The target is Halobacterial output domain-containing protein; the sequence used may be only one domain of it: MAAPSKRSPDPDGDRPSKAIIAAIACHEGVDVTAVEPPAYDPLYSVVDPGALDEIFREHASPTTRVTLTYAGYEVIVFGDGRVEVTDPPTGETVARRFRD
The starting binder is a nanobody, and both chains are numbered sequentially from their first residue: QVQLVESGGGLVQPGGSLRLSCAASRSLSSFYLVGWYRQAPGKERESVASHYGDYFPLYADSVKGRFTISRDNAKNTVYLQMNSLKPEDTAVYYCTTYDKATNERSWGQGTQVTVSS

Predicted complex (target, then binder):
């Protein structure tokens, strides 16, 4: 479940928006394709996924971070290439990397 | 209301390949999500692969590495390339969209994929 790949062969597949969806799926115990309406509001409802991903292109400062609430989770995207998704009631955090 | 027309289904041997197509009656930019579900007899319809906006694909674990979803925005068409097919992939495959403006899901009529020796 939380077994990130160190060498992704798909550069377009390693982006903050996709990492958020994967972390939600991990928390929920479902396939990533199940994180969709109507069971889950789309990420689009809280942020434009393309705009989010643009903030964190290769030239983003390592100290940049964006925080949002999505699907009942606290989401933090870090400029060093990490996404953390925390379940507030339990404090459980799932982390994903979208850039090394 | 969007119309979705699937094609490309058929009978294929295990290990074979098929490419499904889904022509949409509107620009693919109208949708949060375009994708493919499947339903085998006696089972619930399940998601197979989806394209989240025009941003990235997602795949069910059961098909990851074997199936590839892609889009041709100029033709308003979504594809599912299915390789290394297994008997458990046998199902009716449905094209689906989720509309940005109405939050409504639409379905195609389905195309049968049968994987049998």
């Amino acid at each position: 479940m939380a077994a990130p790949s160190k060498r992704s062969p798909d550069p377009d597949g390693d982006r903050p928006s996709k990492a958020i969806i994967a972390a939600i799926a991990c928390h929920e115990g479902v396939d990533v394709t199940a994180v969709e309406p109507p069971a889950y509001d789309p990420l689009y409802s809280v942020v434009d996924p393309g705009a989010l991903d643009e903030i964190f292109r290769e030239h983003a400062s390592p100290t940049t971070r964006v925080t949002l609430t999505y699907a009942g989770y606290e989401v933090i995207v870090f400029g060093d290439g990490r996404v953390e998704v925390t379940d507030p009631p339990t404090g459980e955090t799932v982390a994903r990397r979208f850039r090394d | 209301q969007v119309q979705l027309v699937e094609s490309g289904g058929g009978l294929v041997q295990p290990g074979g390949s098929l490419r499904l197509s889904c022509a949409a009656s509107r620009s693919l930019s109208s949708f949060y999500l375009v994708g493919w579900y499947r339903q085998a007899p006696g089972k619930e319809r399940e998601s197979v692969a989806s394209h989240y906006g025009d941003y990235f694909p997602l795949y069910a674990d059961s098909v990851k590495g074997r199936f590839t979803i892609s889009r041709d925005n100029a033709k308003n068409t979504v594809y599912l390339q299915m390789n290394s097919l297994k008997p458990e992939d046998t199902a009716v495959y449905y094209c689906t969209t989720y509309d940005k403006a109405t939050n409504e899901r639409s379905w195609g009529q389905g195309t049968q994929v049968t994987v049998s020796s």
The structures shown here, and every gain or loss in binding attached to them, were computed by a structure prediction model; none was measured at the bench.

Step 1 was Tyr32Leu, in the binder's CDR1. The substitution was predicted to be neutral, so the starting design remained the reference. Tyr32 had packed against Pro42 and Tyr44 of the target, and Leu32 covered the same two residues. Elsewhere, the binder's Tyr52 picked up a contact with target Ile21. The likely reason for the even result is that this patch of proline and tyrosine accepts a greasy side chain whether or not it is aromatic.

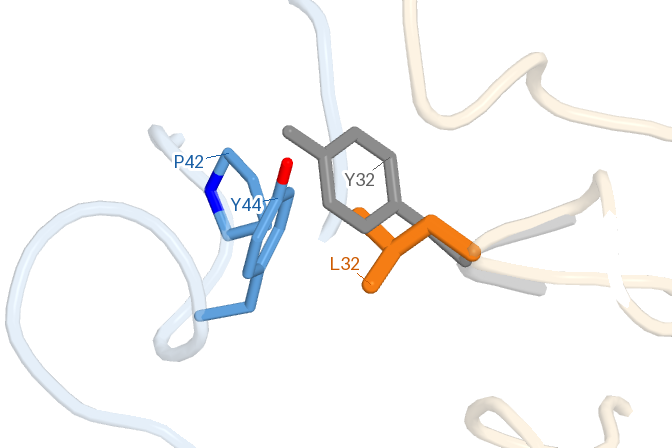
Tyr32Leu in close-up, with the old side chain in gray, the new one in orange and target residues Pro42 and Tyr44 in blue. These views use one predicted model apiece and draw its polar contacts as dashes; the text follows the consensus of the predictions, so the two can differ.

Step 2 joined Tyr32Arg + Leu58Val, the first in CDR1 and the second in CDR2. The pair came out far behind in the prediction, and the reference did not change. In the reference, Tyr32 lay on target Pro42 and Tyr44, while Leu58 packed against Lys18 and Val32. The model could not place the double variant dependably, so its new contacts cannot be read. A charged arginine is probably a poor match for the Pro42 and Tyr44 surface, but the trimmed side chain at 58 may have contributed, and the two effects were not separated.

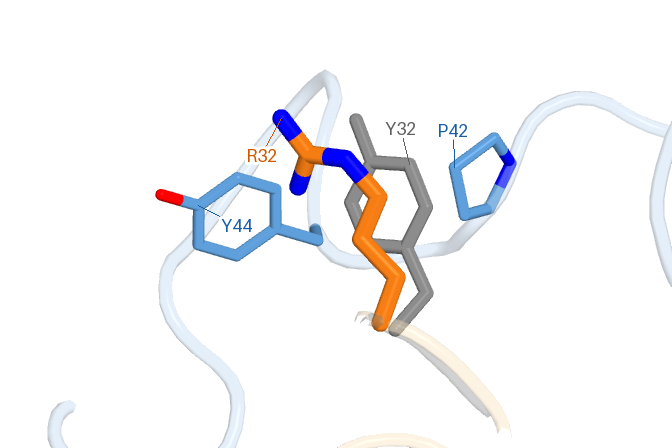
Tyr32Arg, laid onto the earlier design's pose, beside target residues Pro42 and Tyr44.

Step 3 paired Leu33Arg in CDR1 with Pro57Val in CDR2. By the model, this variant was much less likely to bind, and the reference was kept. Leu33 had packed on the target's Glu36; Pro57 had only grazed Lys18. No reliable arrangement emerged for the variant. On paper, an arginine near Glu36 offers a pairing of opposite charges, yet no such benefit appeared. One possible reason is the cost of putting a long, charged side chain where a compact, greasy one had been, though the share owed to Pro57Val is unknown.

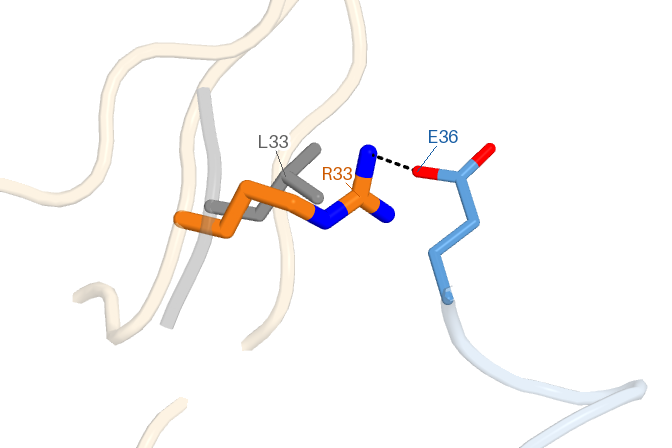
Leu33Arg in close-up, with target residue Glu36.

Step 4 was Tyr98Leu, in CDR3. It was computed to be neither favorable nor unfavorable, and the reference stood. Tyr98 had packed against the target's Pro37, a loop residue, and Leu98 did the same. As both side chains can cover a proline with nonpolar surface, the aromatic ring was probably not essential here.

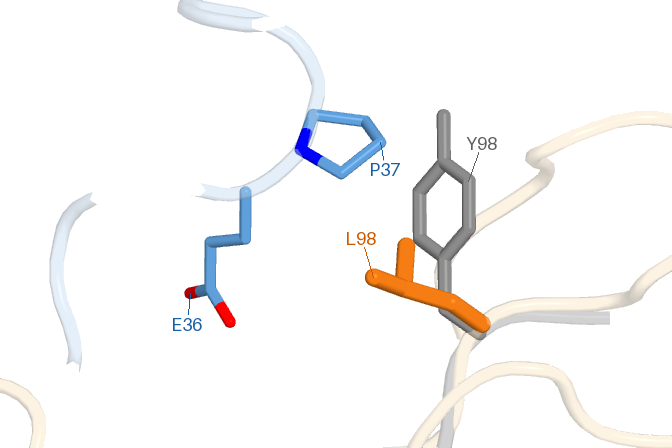
Tyr98Leu in close-up, with target residues Glu36 and Pro37.

Step 5 was Tyr55Leu, in CDR2. The substitution came out ahead in the prediction, and the design carrying Leu55 became the reference. Tyr55 had hydrogen-bonded to target Asp48 and packed on Pro49 and Gly50. Leu55 gave up the bond to Asp48 but kept the packing on both neighbors, and its backbone formed a hydrogen bond to Arg15. Tyr52 of the binder also reached Ile21. The gain suggests that nonpolar contact with Pro49 and Gly50 was worth more here than the tyrosine's polar link.

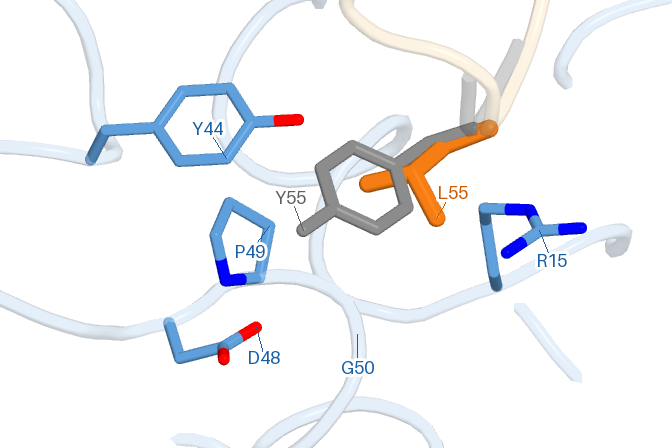
Tyr55Leu in close-up, with target residues Arg15, Tyr44, Asp48, Pro49 and Gly50.

Step 6 combined Asp54Ala + Phe56Asn, both in CDR2. The combination was predicted to be strongly deleterious, leaving the Leu55 design as the reference. Asp54 had made only marginal contact with the target's Tyr44. Phe56 had much more to lose: it packed on Arg15, Ser17 and Lys18. The variant yielded no trustworthy pose. Replacing a large aromatic side chain with a small polar one probably sacrificed much of that packing, although the pair was not split to test each change.

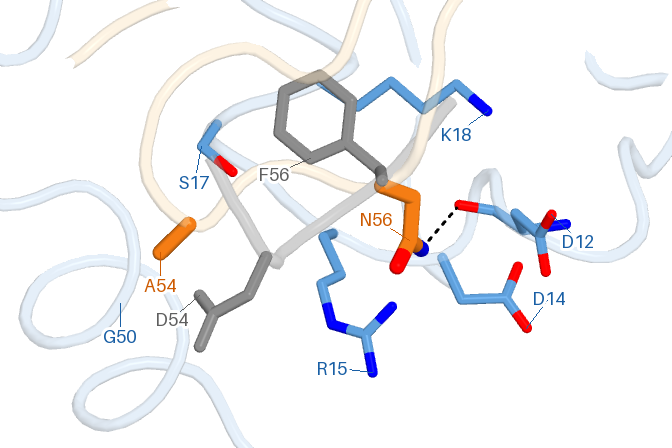
Asp54Ala + Phe56Asn in close-up, with target residues including Arg15, Ser17, Lys18 and Gly50.

Step 7 was Arg105Lys, in CDR3. It was predicted to boost binding, and the design with Leu55 and Lys105 became the reference. At position 105 itself the listed contacts were identical: arginine and lysine each formed a salt bridge with target Glu36 and a hydrogen bond to the backbone of Pro37. The differences lay elsewhere. The backbone of the binder's Ser47 gained a hydrogen bond to Thr33, and Tyr52 now also packed on Pro42 and Pro49. The wider contact may account for the gain, but nothing at position 105 explains why lysine should bring it about.

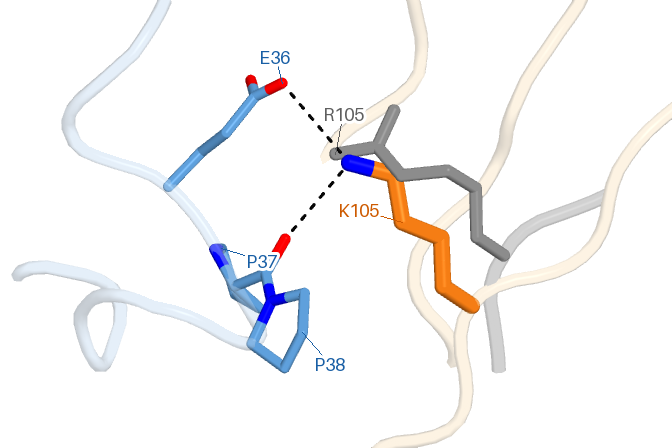
Arg105Lys in close-up, with target residues Glu36, Pro37 and Pro38.

Step 8 was Leu55Met, in CDR2. By the model, the methionine variant was less likely to bind, so the reference kept Leu55. Leucine had packed on both Pro49 and Gly50 of the target; methionine held on to Pro49 alone. Tyr52 also lost its contact with Pro42. Both side chains are nonpolar, so greasiness alone was not enough, and the more flexible methionine probably fitted this spot less well.

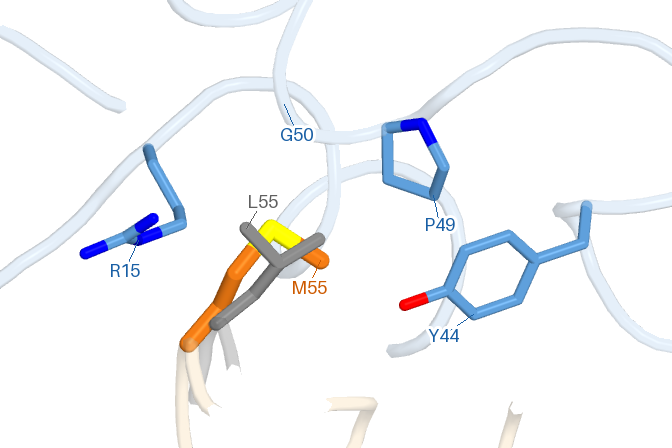
Leu55Met in close-up, with target residues Arg15, Tyr44, Pro49 and Gly50.

Step 9 was Leu55Tyr, which put the original residue back at position 55, now alongside Lys105. The substitution fell far behind the reference in the prediction, and Leu55 was retained. Tyr55 recovered its hydrogen bond to target Asp48 and still packed on Pro49 and Gly50, while the binder's Leu33 gained a contact with Pro37. On contacts alone the variant looks at least as good, so they do not explain the size of the loss. The direction, however, agrees with step 5, where leucine was favored over tyrosine.

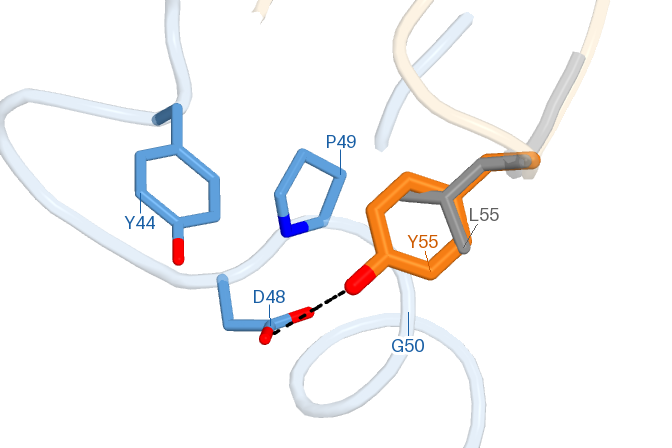
Leu55Tyr in close-up, with target residues Tyr44, Asp48, Pro49 and Gly50.

Step 10 was Phe56Ile, in CDR2. It was computed to be highly unfavorable, and the reference was unchanged. Phe56 had packed on Arg15, Ser17, Lys18 and Ile21, a surface that includes one face of a target helix. With isoleucine the model gave no pose firm enough to interpret. Isoleucine is nonpolar too, so the likely shortfall is the size and flat aromatic surface of phenylalanine.

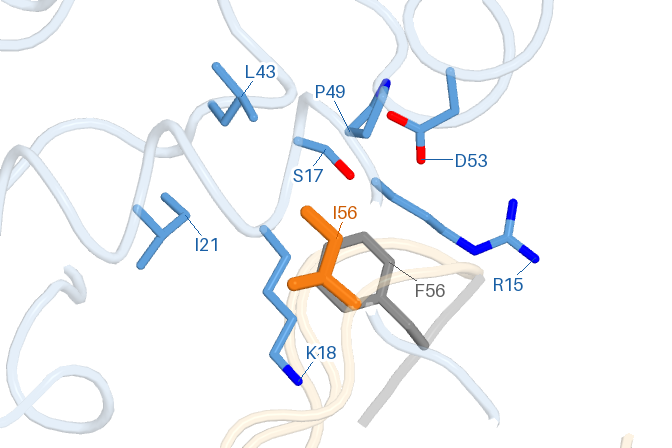
Phe56Ile in close-up, with target residues including Arg15, Ser17, Lys18 and Ile21.

Step 11 was Tyr52Trp, in CDR2. The tryptophan variant came out behind in the prediction, and Tyr52 stayed in the reference. Tyr52 had packed on Ile21, Pro42, Leu43, Tyr44 and Pro49 of the target, and its side chain had hydrogen-bonded to the backbone of Leu43. Trp52 kept most of the packing but lost Pro49 and that hydrogen bond. The backbone of neighboring Gly53 gained one to Tyr44. Extra aromatic surface apparently did not make up for the missing tyrosine hydroxyl.

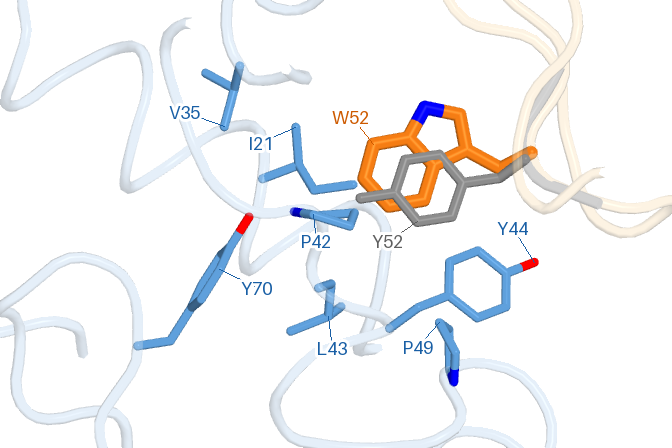
Tyr52Trp in close-up, with target residues including Ile21, Pro42, Leu43, Tyr44 and Pro49.

Step 12 was Tyr52Leu, at the same position. It was predicted to diminish binding severely, and the reference again kept tyrosine. Of the five target residues that Tyr52 had packed on, Leu52 touched only Pro49, and the hydrogen bond to the backbone of Leu43 was gone. The binder's Tyr32 gained a contact with Pro42, but Ser47 lost its hydrogen bond to Glu36, and Lys105 lost its own to the backbone of Pro37. Leucine was probably too small, and without a polar group, to replace tyrosine at this crowded point.

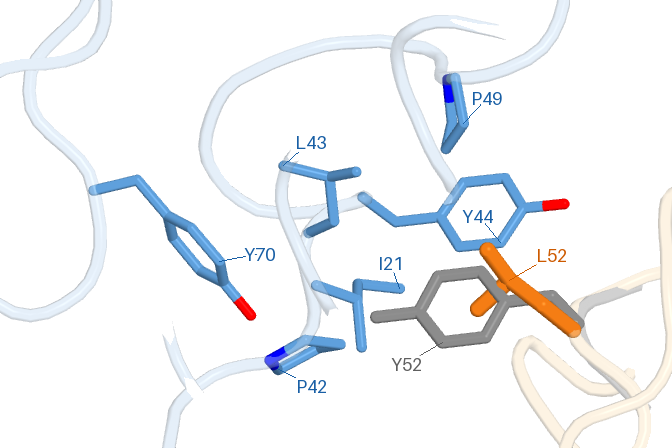
Tyr52Leu in close-up, with target residues including Ile21, Pro42, Leu43, Tyr44 and Pro49.

Step 13 was Leu55Gly, in CDR2. The substitution was predicted to be markedly deleterious, and Leu55 remained in the reference. Without a side chain, position 55 lost its packing on target Pro49 and Gly50 and made only a faint contact with Arg15. Tyr52 also let go of Pro42 and Leu43. The simplest reading is that the nonpolar bulk of leucine was needed to fill this site.

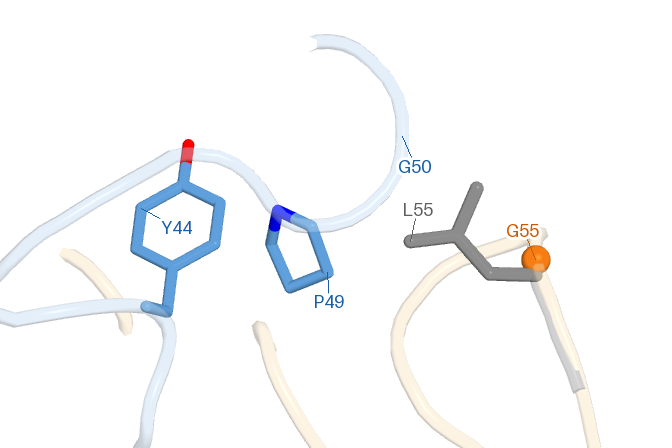
Leu55Gly in close-up, with target residues Tyr44, Pro49 and Gly50.

Step 14 joined Asn103Leu + Lys105Ile, both in CDR3. The pair was predicted to be beneficial, and the design with Leu55, Leu103 and Ile105 became the reference. Lys105 had held a salt bridge with target Glu36 and a hydrogen bond to the backbone of Pro37; Ile105 gave up both and packed on Pro37 and Pro38. Residue 103 had no steady contact with the target before or after. Elsewhere, the binder's Leu33 gained Tyr44, Asp61 packed on Asp31, and Tyr37 exchanged its packing on Glu36 for a hydrogen bond to the backbone of Pro37. Nonpolar contact with the two prolines may have outweighed the lost charge pairing, but the pair was never split, so neither substitution can claim the gain.

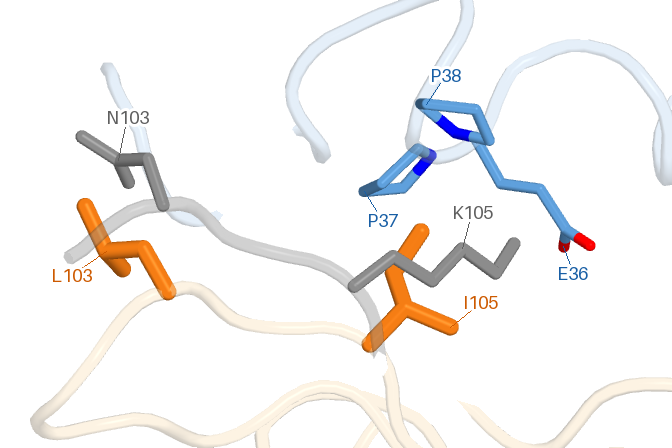
Asn103Leu + Lys105Ile in close-up, with target residues Glu36, Pro37 and Pro38.

Step 15 was Tyr52Phe, in CDR2. By the model, the variant was far less likely to bind, and the reference was kept. Phenylalanine differs from tyrosine only in lacking the hydroxyl group, so it could not make the side-chain hydrogen bond to the backbone of target Leu43. The model offered no dependable pose to show what became of the packing. Tryptophan and leucine had also lost this bond and also fallen behind, which suggests that the hydroxyl matters.

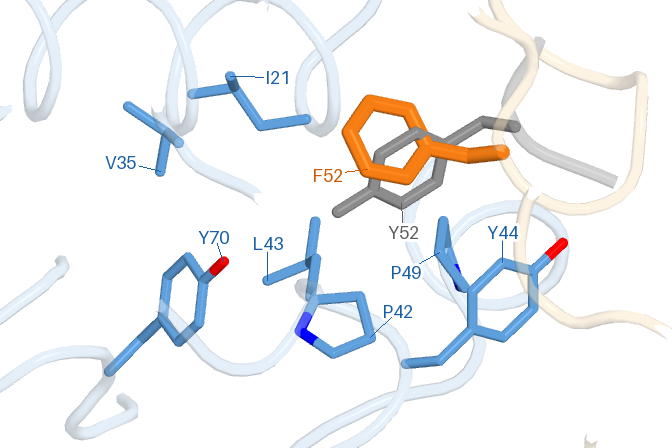
Tyr52Phe, laid onto the earlier design's pose, beside target residues including Ile21, Pro42, Leu43, Tyr44 and Pro49.

Step 16 combined Tyr32Ile in CDR1 with Gly53Asn in CDR2. The combination was computed to be very unfavorable, and the reference was unchanged. Tyr32 had packed on the target's Tyr44, which Gly53 only brushed. The variant's pose was too uncertain to read. Leucine had been tolerated at position 32, so loss of the aromatic ring alone is a weak explanation. The added bulk at Gly53 may have hurt, but neither change was tried by itself.

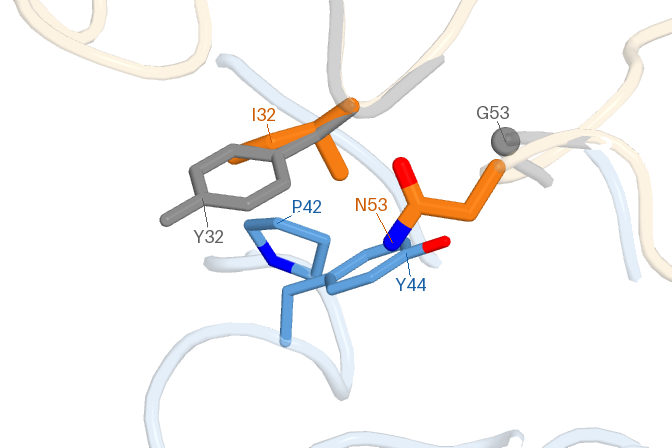
Tyr32Ile + Gly53Asn, laid onto the earlier design's pose, beside target residues Pro42 and Tyr44.

Step 17 paired Ser50Gly + Leu55Asp, both in CDR2. It came out far behind in the prediction, and the reference stayed in place. Ser50 had hydrogen-bonded to target Glu36, a bond that glycine's missing side chain cannot make. Leu55 had packed on Pro49 and Gly50, where a charged aspartate is probably a poor substitute. No settled pose was available, and the two losses cannot be weighed separately.

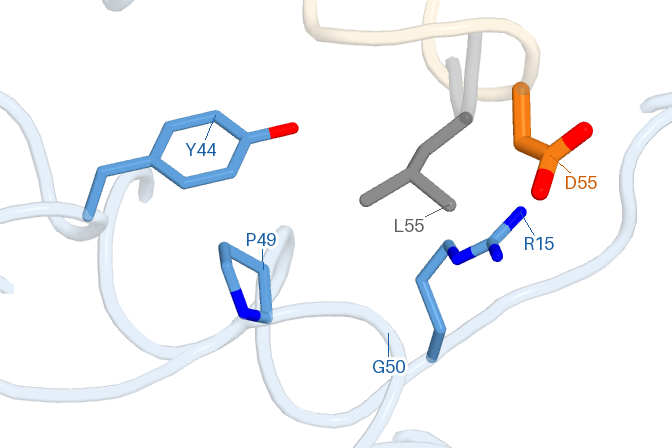
Leu55Asp, laid onto the earlier design's pose, beside target residues Arg15, Tyr44, Pro49 and Gly50.

The best design overall was therefore the one reached at step 14. It differs from the start by Tyr55Leu + Asn103Leu + Arg105Ile and was predicted to be far better than the starting design, with a confidently modelled interface: QVQLVESGGGLVQPGGSLRLSCAASRSLSSFYLVGWYRQAPGKERESVASHYGDLFPLYADSVKGRFTISRDNAKNTVYLQMNSLKPEDTAVYYCTTYDKATLEISWGQGTQVTVSS

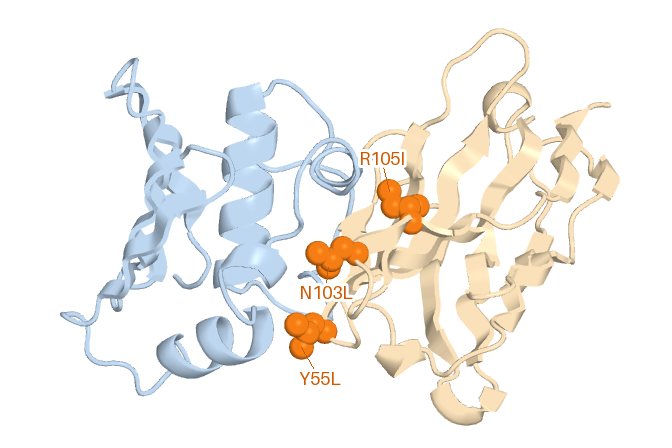
The whole final complex, with the target in pale blue, the binder in pale orange and the side chains that differ from the start as orange spheres.

Taken together, the predictions favor a binder that covers the target's proline-rich surface with well-fitted nonpolar and aromatic side chains, and adds a few well-placed hydrogen bonds. Position 52 carries much of the interface and calls for tyrosine: it packs on Ile21, Pro42, Leu43, Tyr44 and Pro49 while bonding to the backbone of Leu43, and tryptophan, leucine and phenylalanine all fell short. Position 56 favors phenylalanine against Arg15, Ser17, Lys18 and Ile21; isoleucine failed alone, and asparagine failed in company. Position 55 favors leucine on Pro49 and Gly50. Methionine, tyrosine and glycine were all predicted to be worse, and aspartate did badly alongside a second change.

Positions 32 and 98 are more forgiving, since leucine matched tyrosine at each. At 105, lysine was favored over arginine, and isoleucine did better still on Pro37 and Pro38, though only together with Leu103. Around Glu36, the final model keeps hydrogen bonds from Tyr37, Ser47 and Ser50, which are worth preserving even though no single substitution tested them.

What to avoid is clearest at 52, 55 and 56: trading away a side chain that already fits, even for a similar one. Arginine at 32 or 33, valine at 58 and asparagine at 53 appeared only in pairs that did badly, so they call for caution rather than a firm rule. A new polar contact is no guarantee either, because tyrosine at 55 regained its bond to Asp48 and was still predicted to be far worse.